# A nanobody against tRNA lysidine(34) synthetase TilS (Chloroflexota bacterium)

Target, possibly one domain of the protein, numbered sequentially from 1: MTEAPRERVPAEPVRIAVPGETSLPCWHVTARVIAGAADASPGAFVAHFDAARLGTCLFVRRRRTGDRFRPLGMSGEKKLQDFMVDARIPAAHRDEVPIVCSESQIAWVVGWRIDDRMKVSPDTRAVLRLEFSPE

Starting nanobody, numbered the same way: DVQLVESGGGLVQAGGSLGLSCAASGTISGAIIAGWYRQAPGKQREMVATSLGPISAVYADSAKGRFTISRDNAKNTVYLQMNSLKPEDTAVYYCNYRGSDGYGNEYDYWGQGTQVTVSS

Here is the predicted structure of the unmutated complex.
Amino acid sequence: MTEAPRERVPAEPVRIAVPGETSLPCWHVTARVIAGAADASPGAFVAHFDAARLGTCLFVRRRRTGDRFRPLGMSGEKKLQDFMVDARIPAAHRDEVPIVCSESQIAWVVGWRIDDRMKVSPDTRAVLRLEFSPE
Amino acid sequence: DVQLVESGGGLVQAGGSLGLSCAASGTISGAIIAGWYRQAPGKQREMVATSLGPISAVYADSAKGRFTISRDNAKNTVYLQMNSLKPEDTAVYYCNYRGSDGYGNEYDYWGQGTQVTVSS
């Protein structure tokens, strides 16, 4: 079934510019640090994070066996595979979902859910806004 | 809320072509996955084609080479162009949108279905 010779999401992590813009095979990634409130209606390919908690050393990669994260709203970690099954992401597309991560953990399953530990809170001083645009 | 409305179904002769469309109404900020499924009488609903954003498409073996999924995100519409139709393609075709509303709430919406009948 798999047909595309071109990887849409890299298997090896690709460092993204923060702040700045990064071009990937199928995505243009824009990272901005904002003093103030998050966008009112961000859309599925935009996410906001507490900049201090997430940091600026960020990567985009394909999912890996054994990946875990804490989906926004949950108190504990969940296997990424279980999250994708529960979200009804077709198996054939799961390797194409971009995963944003820091050096230590997944921050965002792009299009679905951020990690709860990185969420904007009342004590957030700066917001990191990431946007994925199709290229 | 969000309503999905399929159109384009109908009766067509074997070998013919038919274009389906599915327009989403309501406040969807881009579906992450849009797809077409079908259900023939007495059978389970099966995937025909899905797309992840504007980037890639996956097809069931039975549809590959004959059907093309496409999207117009500005109109929140997904299409299925069906060529070289066969009687075994006869089914109710459903569209499906999955993703997030941009606030971390996930959604999984289905249309009511449109009948496609392929006569020999």
């Amino acid at each position: 079934m798999t047909e595309a010779p071109r990887e849409r999401v890299p298997a090896e992590p690709v460092r993204i510019a923060v702040p700045g813009e990064t071009s990937l095979p199928c995505w243009h990634v824009t990272a901005r640090v904002i003093a103030g409130a998050a966008d009112a209606s961000p859309g599925a390919f935009v996410a906001h994070f507490d900049a201090a908690r997430l940091g600026t050393c960020l990567f985009v990669r394909r999912r890996r066996t054994g990946d875990r994260f804490r989906p926004l709203g949950m108190s504990g970690e969940k296997k990424l595979q279980d999250f994708m099954v529960d979200a009804r992401i077709p198996a054939a597309h799961r390797d194409e979902v971009p995963i944003v991560c820091s050096e230590s953990q997944i921050a965002w399953v792009v299009g679905w859910r951020i990690d709860d530990r990185m969420k904007v809170s009342p004590d957030t001083r700066a917001v990191l806004r990431l946007e994925f645009s199709p290229e | 809320d969000v309503q999905l409305v399929e159109s384009g179904g109908g009766l067509v002769q074997a070998g013919g072509s038919l274009g389906l469309s599915c327009a989403a109404s309501g406040t969807i900020s881009g579906a992450i996955i849009a797809g077409w499924y079908r259900q023939a009488p007495g059978k389970q609903r099966e995937m025909v084609a899905t797309s992840l954003g504007p980037i890639s498409a996956v097809y069931a073996d039975s549809a590959k080479g004959r059907f093309t999924i496409s999207r117009d995100n500005a109109k929140n519409t997904v299409y299925l162009q069906m060529n070289s139709l066969k009687p075994e393609d006869t089914a109710v075709y459903y569209c499906n949108y999955r993703g997030s509303d941009g606030y971390g709430n996930e959604y999984d919406y289905w249309g009511q279905g449109t009948q496609v009948t392929v006569s020999s």

All structures and all changes in binding described here are computed, not measured.

## CDR2 beside His93 and Arg8

The first design carries T50D. In the baseline, the starting nanobody, Thr50 sits in CDR2 and hydrogen-bonds to the target's His93. The mutation scores below the baseline, which stays as it was. The model does not place Asp50 reliably, so its contacts cannot be read. A likely reason is that a negative charge is costly to bury here, with the target's acidic Glu96 also nearby.

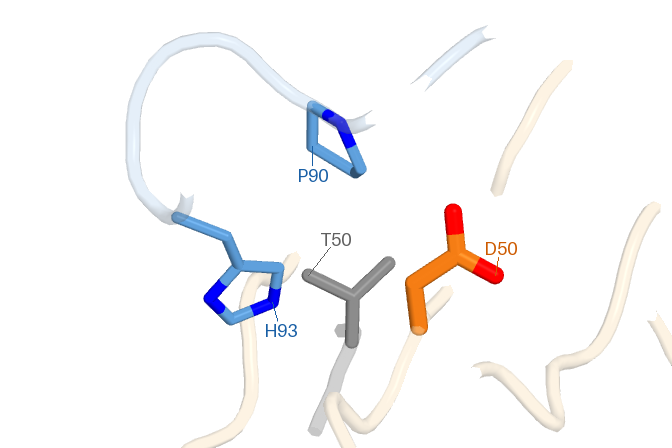
T50D in close-up, with the old side chain in gray, the new one in orange and the target's Pro90 and His93 in blue. The close-ups each come from a single predicted structure, whose polar contacts are dashed; the discussion ignores those that don't recur across predictions.

Next comes I55P, also in CDR2. Ile55 packs against the target's Arg8, Cys26 and Trp27. This design outperforms the baseline in silico and becomes the new baseline. Pro55 keeps only the contact with Cys26. In CDR1, Ala31 now packs on Phe45, Gly111 and Trp112, while Ile32 gives up Ala44, Phe45 and Gly111. The contacts alone do not account for the gain; proline's stiffness may help by holding the loop in shape.

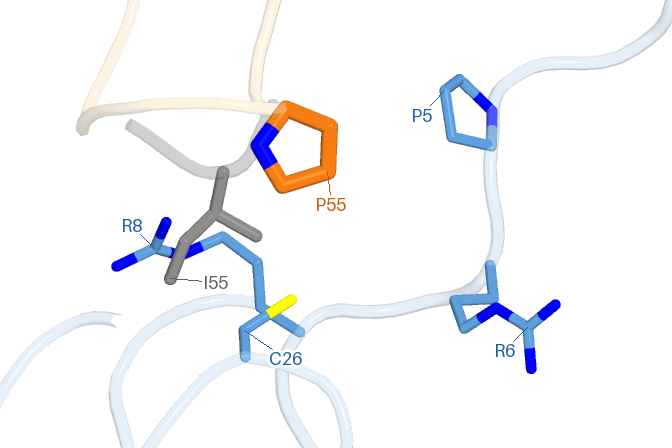
I55P, with the old binder laid onto the new pose, near the target's Pro5, Arg6, Arg8 and Cys26.

The third design combines S56W/G104L/D108G. Ser56 in CDR2 hydrogen-bonds to His93 and Glu96 of the target. In CDR3, Gly104 makes only slight contact with Arg113, and Asp108 forms a salt bridge with Arg88. The modelled interaction gets much weaker, and the baseline is kept. None of the three new residues has a dependable position. Glycine cannot supply the charge that Asp108 gave to the salt bridge, which may contribute, but the three effects cannot be separated.

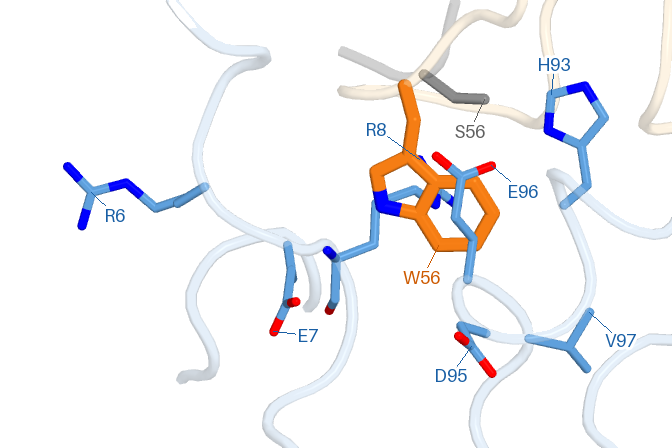
S56W, laid onto the earlier design's pose, with the target's Arg8, His93, Asp95 and Glu96 among the residues drawn.

## CDR1 over Pro90 and Trp112

I33Y changes a CDR1 residue. Ile33 packs against Ile89, Pro90 and Trp112 of the target. The design is far inferior to the baseline by the score, so the baseline carries on. No trustworthy contacts emerge for Tyr33. Tyrosine is larger than isoleucine and brings a polar hydroxyl, and this greasy spot may accommodate neither.

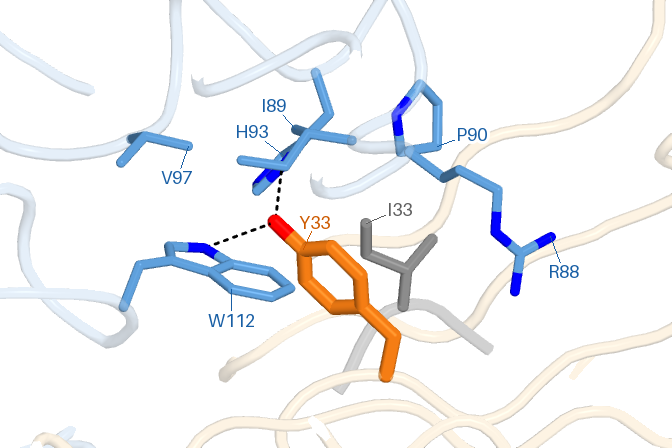
I33Y in close-up, with the target's Ile89, Pro90, His93 and Trp112 among the residues drawn.

I33P/T50S/S56V returns to the same CDR1 position and adds two CDR2 mutations. Ile33 has the packing just described, Thr50 bonds to and packs on His93, and Ser56 bonds to His93 and Glu96. The design is predicted to bind much worse, and the baseline does not change. The model leaves all three replacements without a clear placement. Valine's side chain cannot hydrogen-bond as serine's does, a plausible part of the loss, though no single mutation can be blamed.

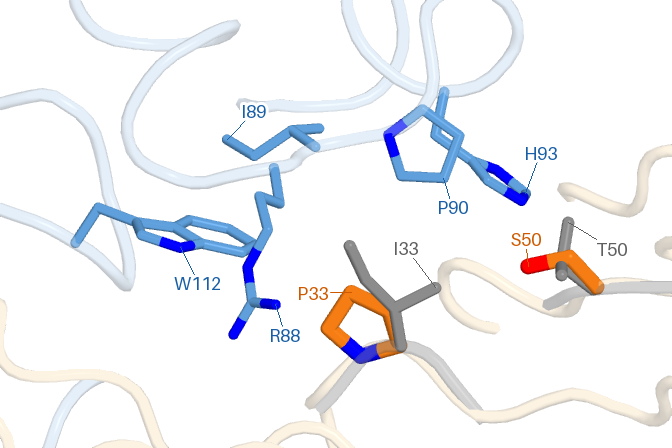
I33P and T50S, laid onto the earlier design's pose, with the target's Ile89, Pro90, His93 and Trp112 among the residues drawn.

## CDR3 at Arg113, and its neighbours

G104N alters CDR3, where Gly104 only grazes the target's Arg113. It scores far below the baseline, which remains in place. Asn104 is not positioned with any confidence. So slight an original contact does not explain so large a drop, and the cause stays open.

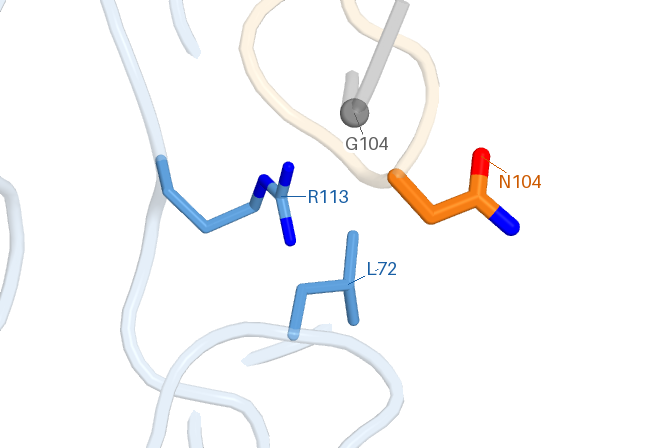
G104N in close-up, with the target's Leu72 and Arg113.

G104D puts an acid at the same position, again replacing that light touch on Arg113. It underperforms the baseline in silico, and the baseline stands. Asp104 has no reliable placement either. Opposite charge alone evidently does not secure a gain; Arg113 is already paired with the binder's Glu106 in the starting design, which may leave little for a second acid to add.

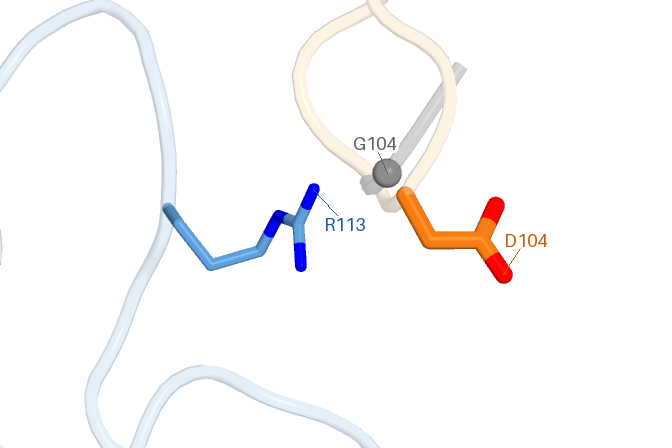
G104D in close-up, with the target's Arg113.

L52H moves back to CDR2. Leu52 packs on the target's Glu96 and Trp112. The modelled interaction becomes far weaker, and the mutation is not carried forward. His52 cannot be located well enough to list its contacts. Histidine is more polar than leucine, so it may be a poorer partner for a surface that leucine covers with plain hydrophobic packing.

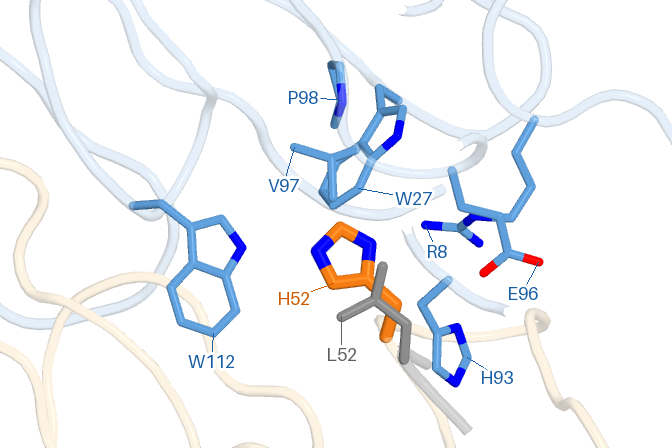
L52H in close-up, with the target's Trp27, His93, Glu96 and Trp112 among the residues drawn.

Y103F removes a single hydroxyl from CDR3. Tyr103 packs on the target's Pro42. By the score the design is far inferior, and the baseline is retained. The contacts of Phe103 are unresolved. The baseline shows no hydrogen bond from this hydroxyl to the target, so the contacts do not explain the result.

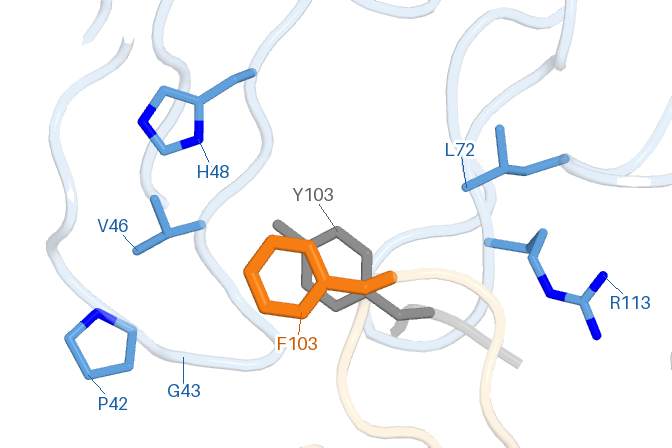
Y103F in close-up, with the target's Pro42, Gly43, Leu72 and Arg113 among the residues drawn.

S56R replaces the small CDR2 serine that hydrogen-bonds to His93 and Glu96 of the target. Binding is predicted to be much worse, and the baseline holds. Arg56 has no well-defined contacts. Although it could in principle pair with Glu96, it is long and positively charged, and the target's own Arg8 lies close by; crowding or repulsion may be the problem.

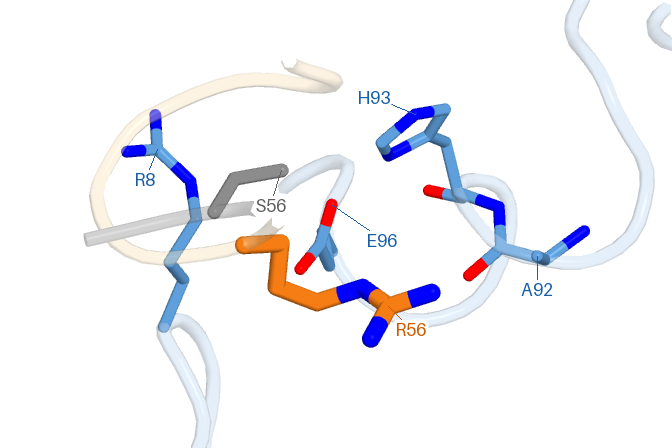
S56R, laid onto the earlier design's pose, with the target's Arg8, Ala92, His93 and Glu96.

R98L concerns CDR3. The side chain of Arg98 hydrogen-bonds to the backbone of the target's Arg88 and also packs on that residue. The mutation scores far below the baseline, which is left unchanged. Leu98 lacks a dependable position. Leucine cannot form the side-chain hydrogen bond, the most likely reason for the loss.

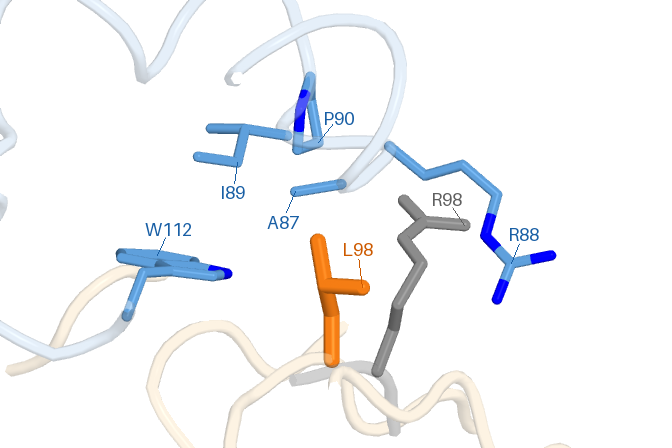
R98L in close-up, with the target's Arg88, Ile89, Pro90 and Trp112 among the residues drawn.

## CDR2 and CDR3 along the hydrophobic rim

G53V/P54I/G104Y changes two neighbours in CDR2 and one residue in CDR3. The backbones of Gly53 and Pro54 each hydrogen-bond to the target's Arg8, while Gly104 has its faint contact with Arg113. This design is far superior by the score and becomes the baseline. The binder's pose shifts. Val53 packs on Trp27, Phe45 and Pro134; Ile54 on Arg8, Cys26, Trp27 and Pro134; and Tyr104 on Leu72 and Gly73, with a backbone hydrogen bond to Arg113. Ile32 takes over from Ala31 against Phe45, Gly111 and Trp112. The added hydrophobic and aromatic surface probably helps, but the share of each mutation is unknown.

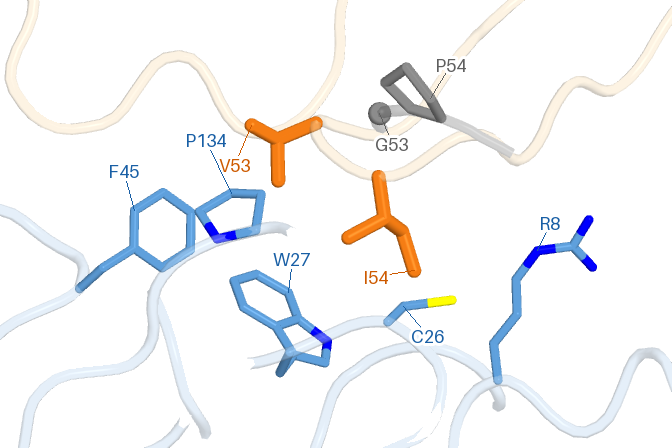
P54I and G53V in close-up, with the target's Arg8, Cys26, Trp27, Phe45 and Pro134.

G99R sits in CDR3, where Gly99 lightly meets the target's Trp112. It is predicted to bind worse, so the baseline is not replaced. Arg99 finds no lasting contact with the target. Nearby, Ser100 loses its packing on Trp112 and its hydrogen bond to that residue's backbone, Ile33 loses Ile89, and the binder's Arg98 ends up with its charge close to the like charge of Arg88. The long, charged side chain may disturb its neighbours without earning anything itself.

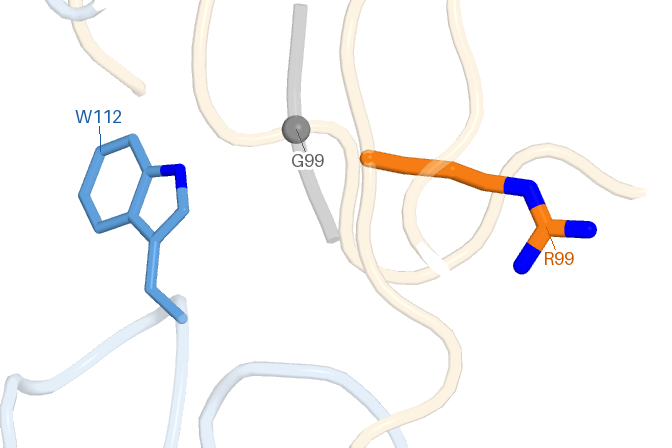
G99R in close-up, with the target's Trp112.

V53F enlarges a CDR2 side chain that packs on the target's Trp27, Phe45 and Pro134. The design scores level with the baseline, which is kept. Phe53 holds on to Trp27 and Phe45 but exchanges Pro134 for Trp112, and Ala31 takes over Ile32's contacts with Phe45, Gly111 and Trp112. One hydrophobic group replaces another, so gains and losses may roughly cancel.

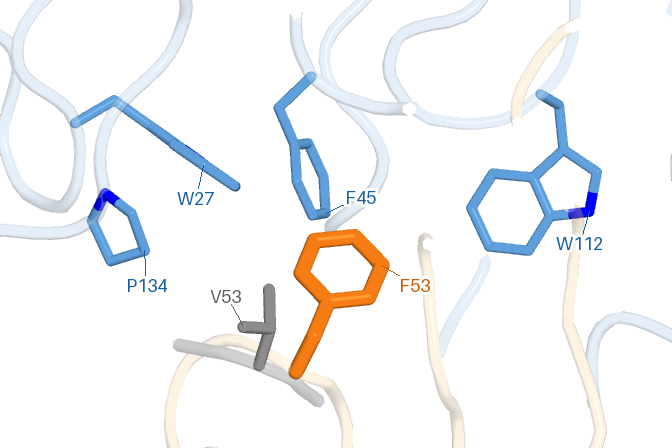
V53F in close-up, with the target's Trp27, Phe45, Trp112 and Pro134.

T50L/I54K/R98I spans CDR2 and CDR3. Thr50 hydrogen-bonds to His93; Ile54 packs on Arg8, Cys26, Trp27 and Pro134; Arg98 packs on Arg88 and bonds to its backbone. The modelled interaction gets far weaker, and the baseline stays. Leu50 packs on Pro90, Lys54 on Cys26 with a side-chain hydrogen bond to the backbone of Glu135, and Ile98 on Arg88 and Pro90. Contacts from Ile33 to Ile89 and from Leu52 to Glu96 disappear, as does Pro55's backbone hydrogen bond to Arg8. Losing the polar groups of Thr50 and Arg98 may matter, but the combination hides each mutation's share.

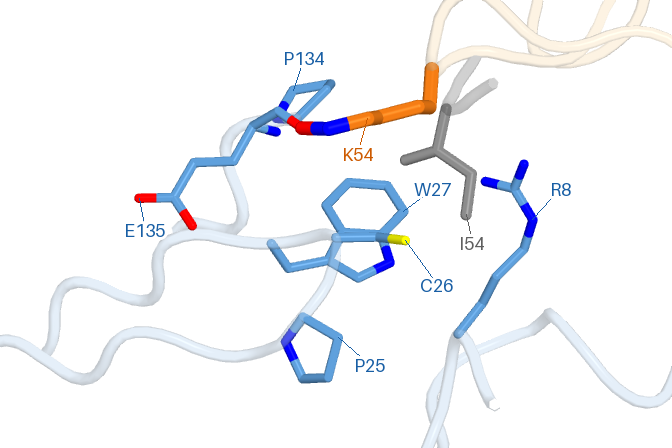
I54K in close-up, with the target's Cys26, Trp27, Pro134 and Glu135 among the residues drawn.

L52Y revisits the CDR2 leucine, which in this baseline packs on the target's His93 and Glu96. The design scores above the baseline and replaces it. Tyr52 packs on Trp27, His93, Glu96 and Val97, and its side chain hydrogen-bonds to the backbone of Glu96. Ile33 gains His93 but loses Ile89 and Trp112, and Val53 loses Pro134. The broad aromatic ring and its hydroxyl plausibly repay those losses.

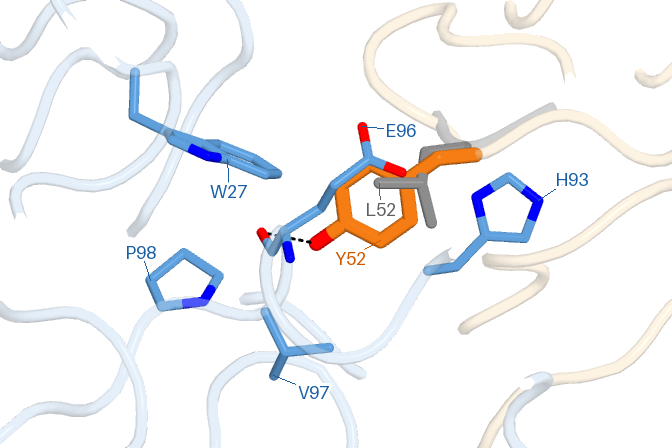
L52Y in close-up, with the target's Trp27, His93, Glu96 and Val97 among the residues drawn.

## The final complex

The last baseline is the best design overall, predicted to bind far better than the starting nanobody. It carries L52Y/G53V/P54I/I55P/G104Y.

Final nanobody: DVQLVESGGGLVQAGGSLGLSCAASGTISGAIIAGWYRQAPGKQREMVATSYVIPSAVYADSAKGRFTISRDNAKNTVYLQMNSLKPEDTAVYYCNYRGSDGYYNEYDYWGQGTQVTVSS

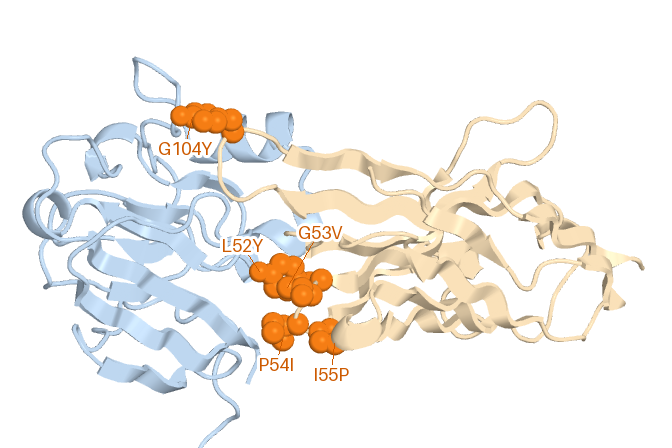
The whole final complex, with the target in pale blue, the binder in pale orange and the side chains that differ from the start as orange spheres.

## What this target wants from a binder

The predictions favor a hydrophobic, partly aromatic CDR2 framed by a few specific polar contacts. At position 52, tyrosine outscores leucine, while histidine falls far behind leucine in an earlier baseline. Position 53 accepts valine or phenylalanine equally well against the target's Trp27 and Phe45. Isoleucine at 54 suits the patch around Cys26, Trp27 and Pro134, though its benefit was never isolated, and proline is preferred to isoleucine at 55.

Near His93 and Glu96, the predictions favor keeping Thr50 and the small Ser56. Aspartate at 50 and arginine at 56 each lose on their own; the other replacements there were tried only in losing combinations. In CDR1, Ile33 is best left alone: tyrosine fails by itself, and proline fails in company.

In CDR3, Arg98 should stay to hold the backbone of the target's Arg88. Asp108 pairs with that residue's charge, but its value was tested only within a combination. Tyr103 also deserves keeping, for reasons the contacts do not reveal. At 104, asparagine and aspartate lose, while tyrosine belongs to a winning combination and reaches Leu72 and Gly73. What to avoid is added charge at 50, 56 or 99, and the loss of Arg98's hydrogen bond.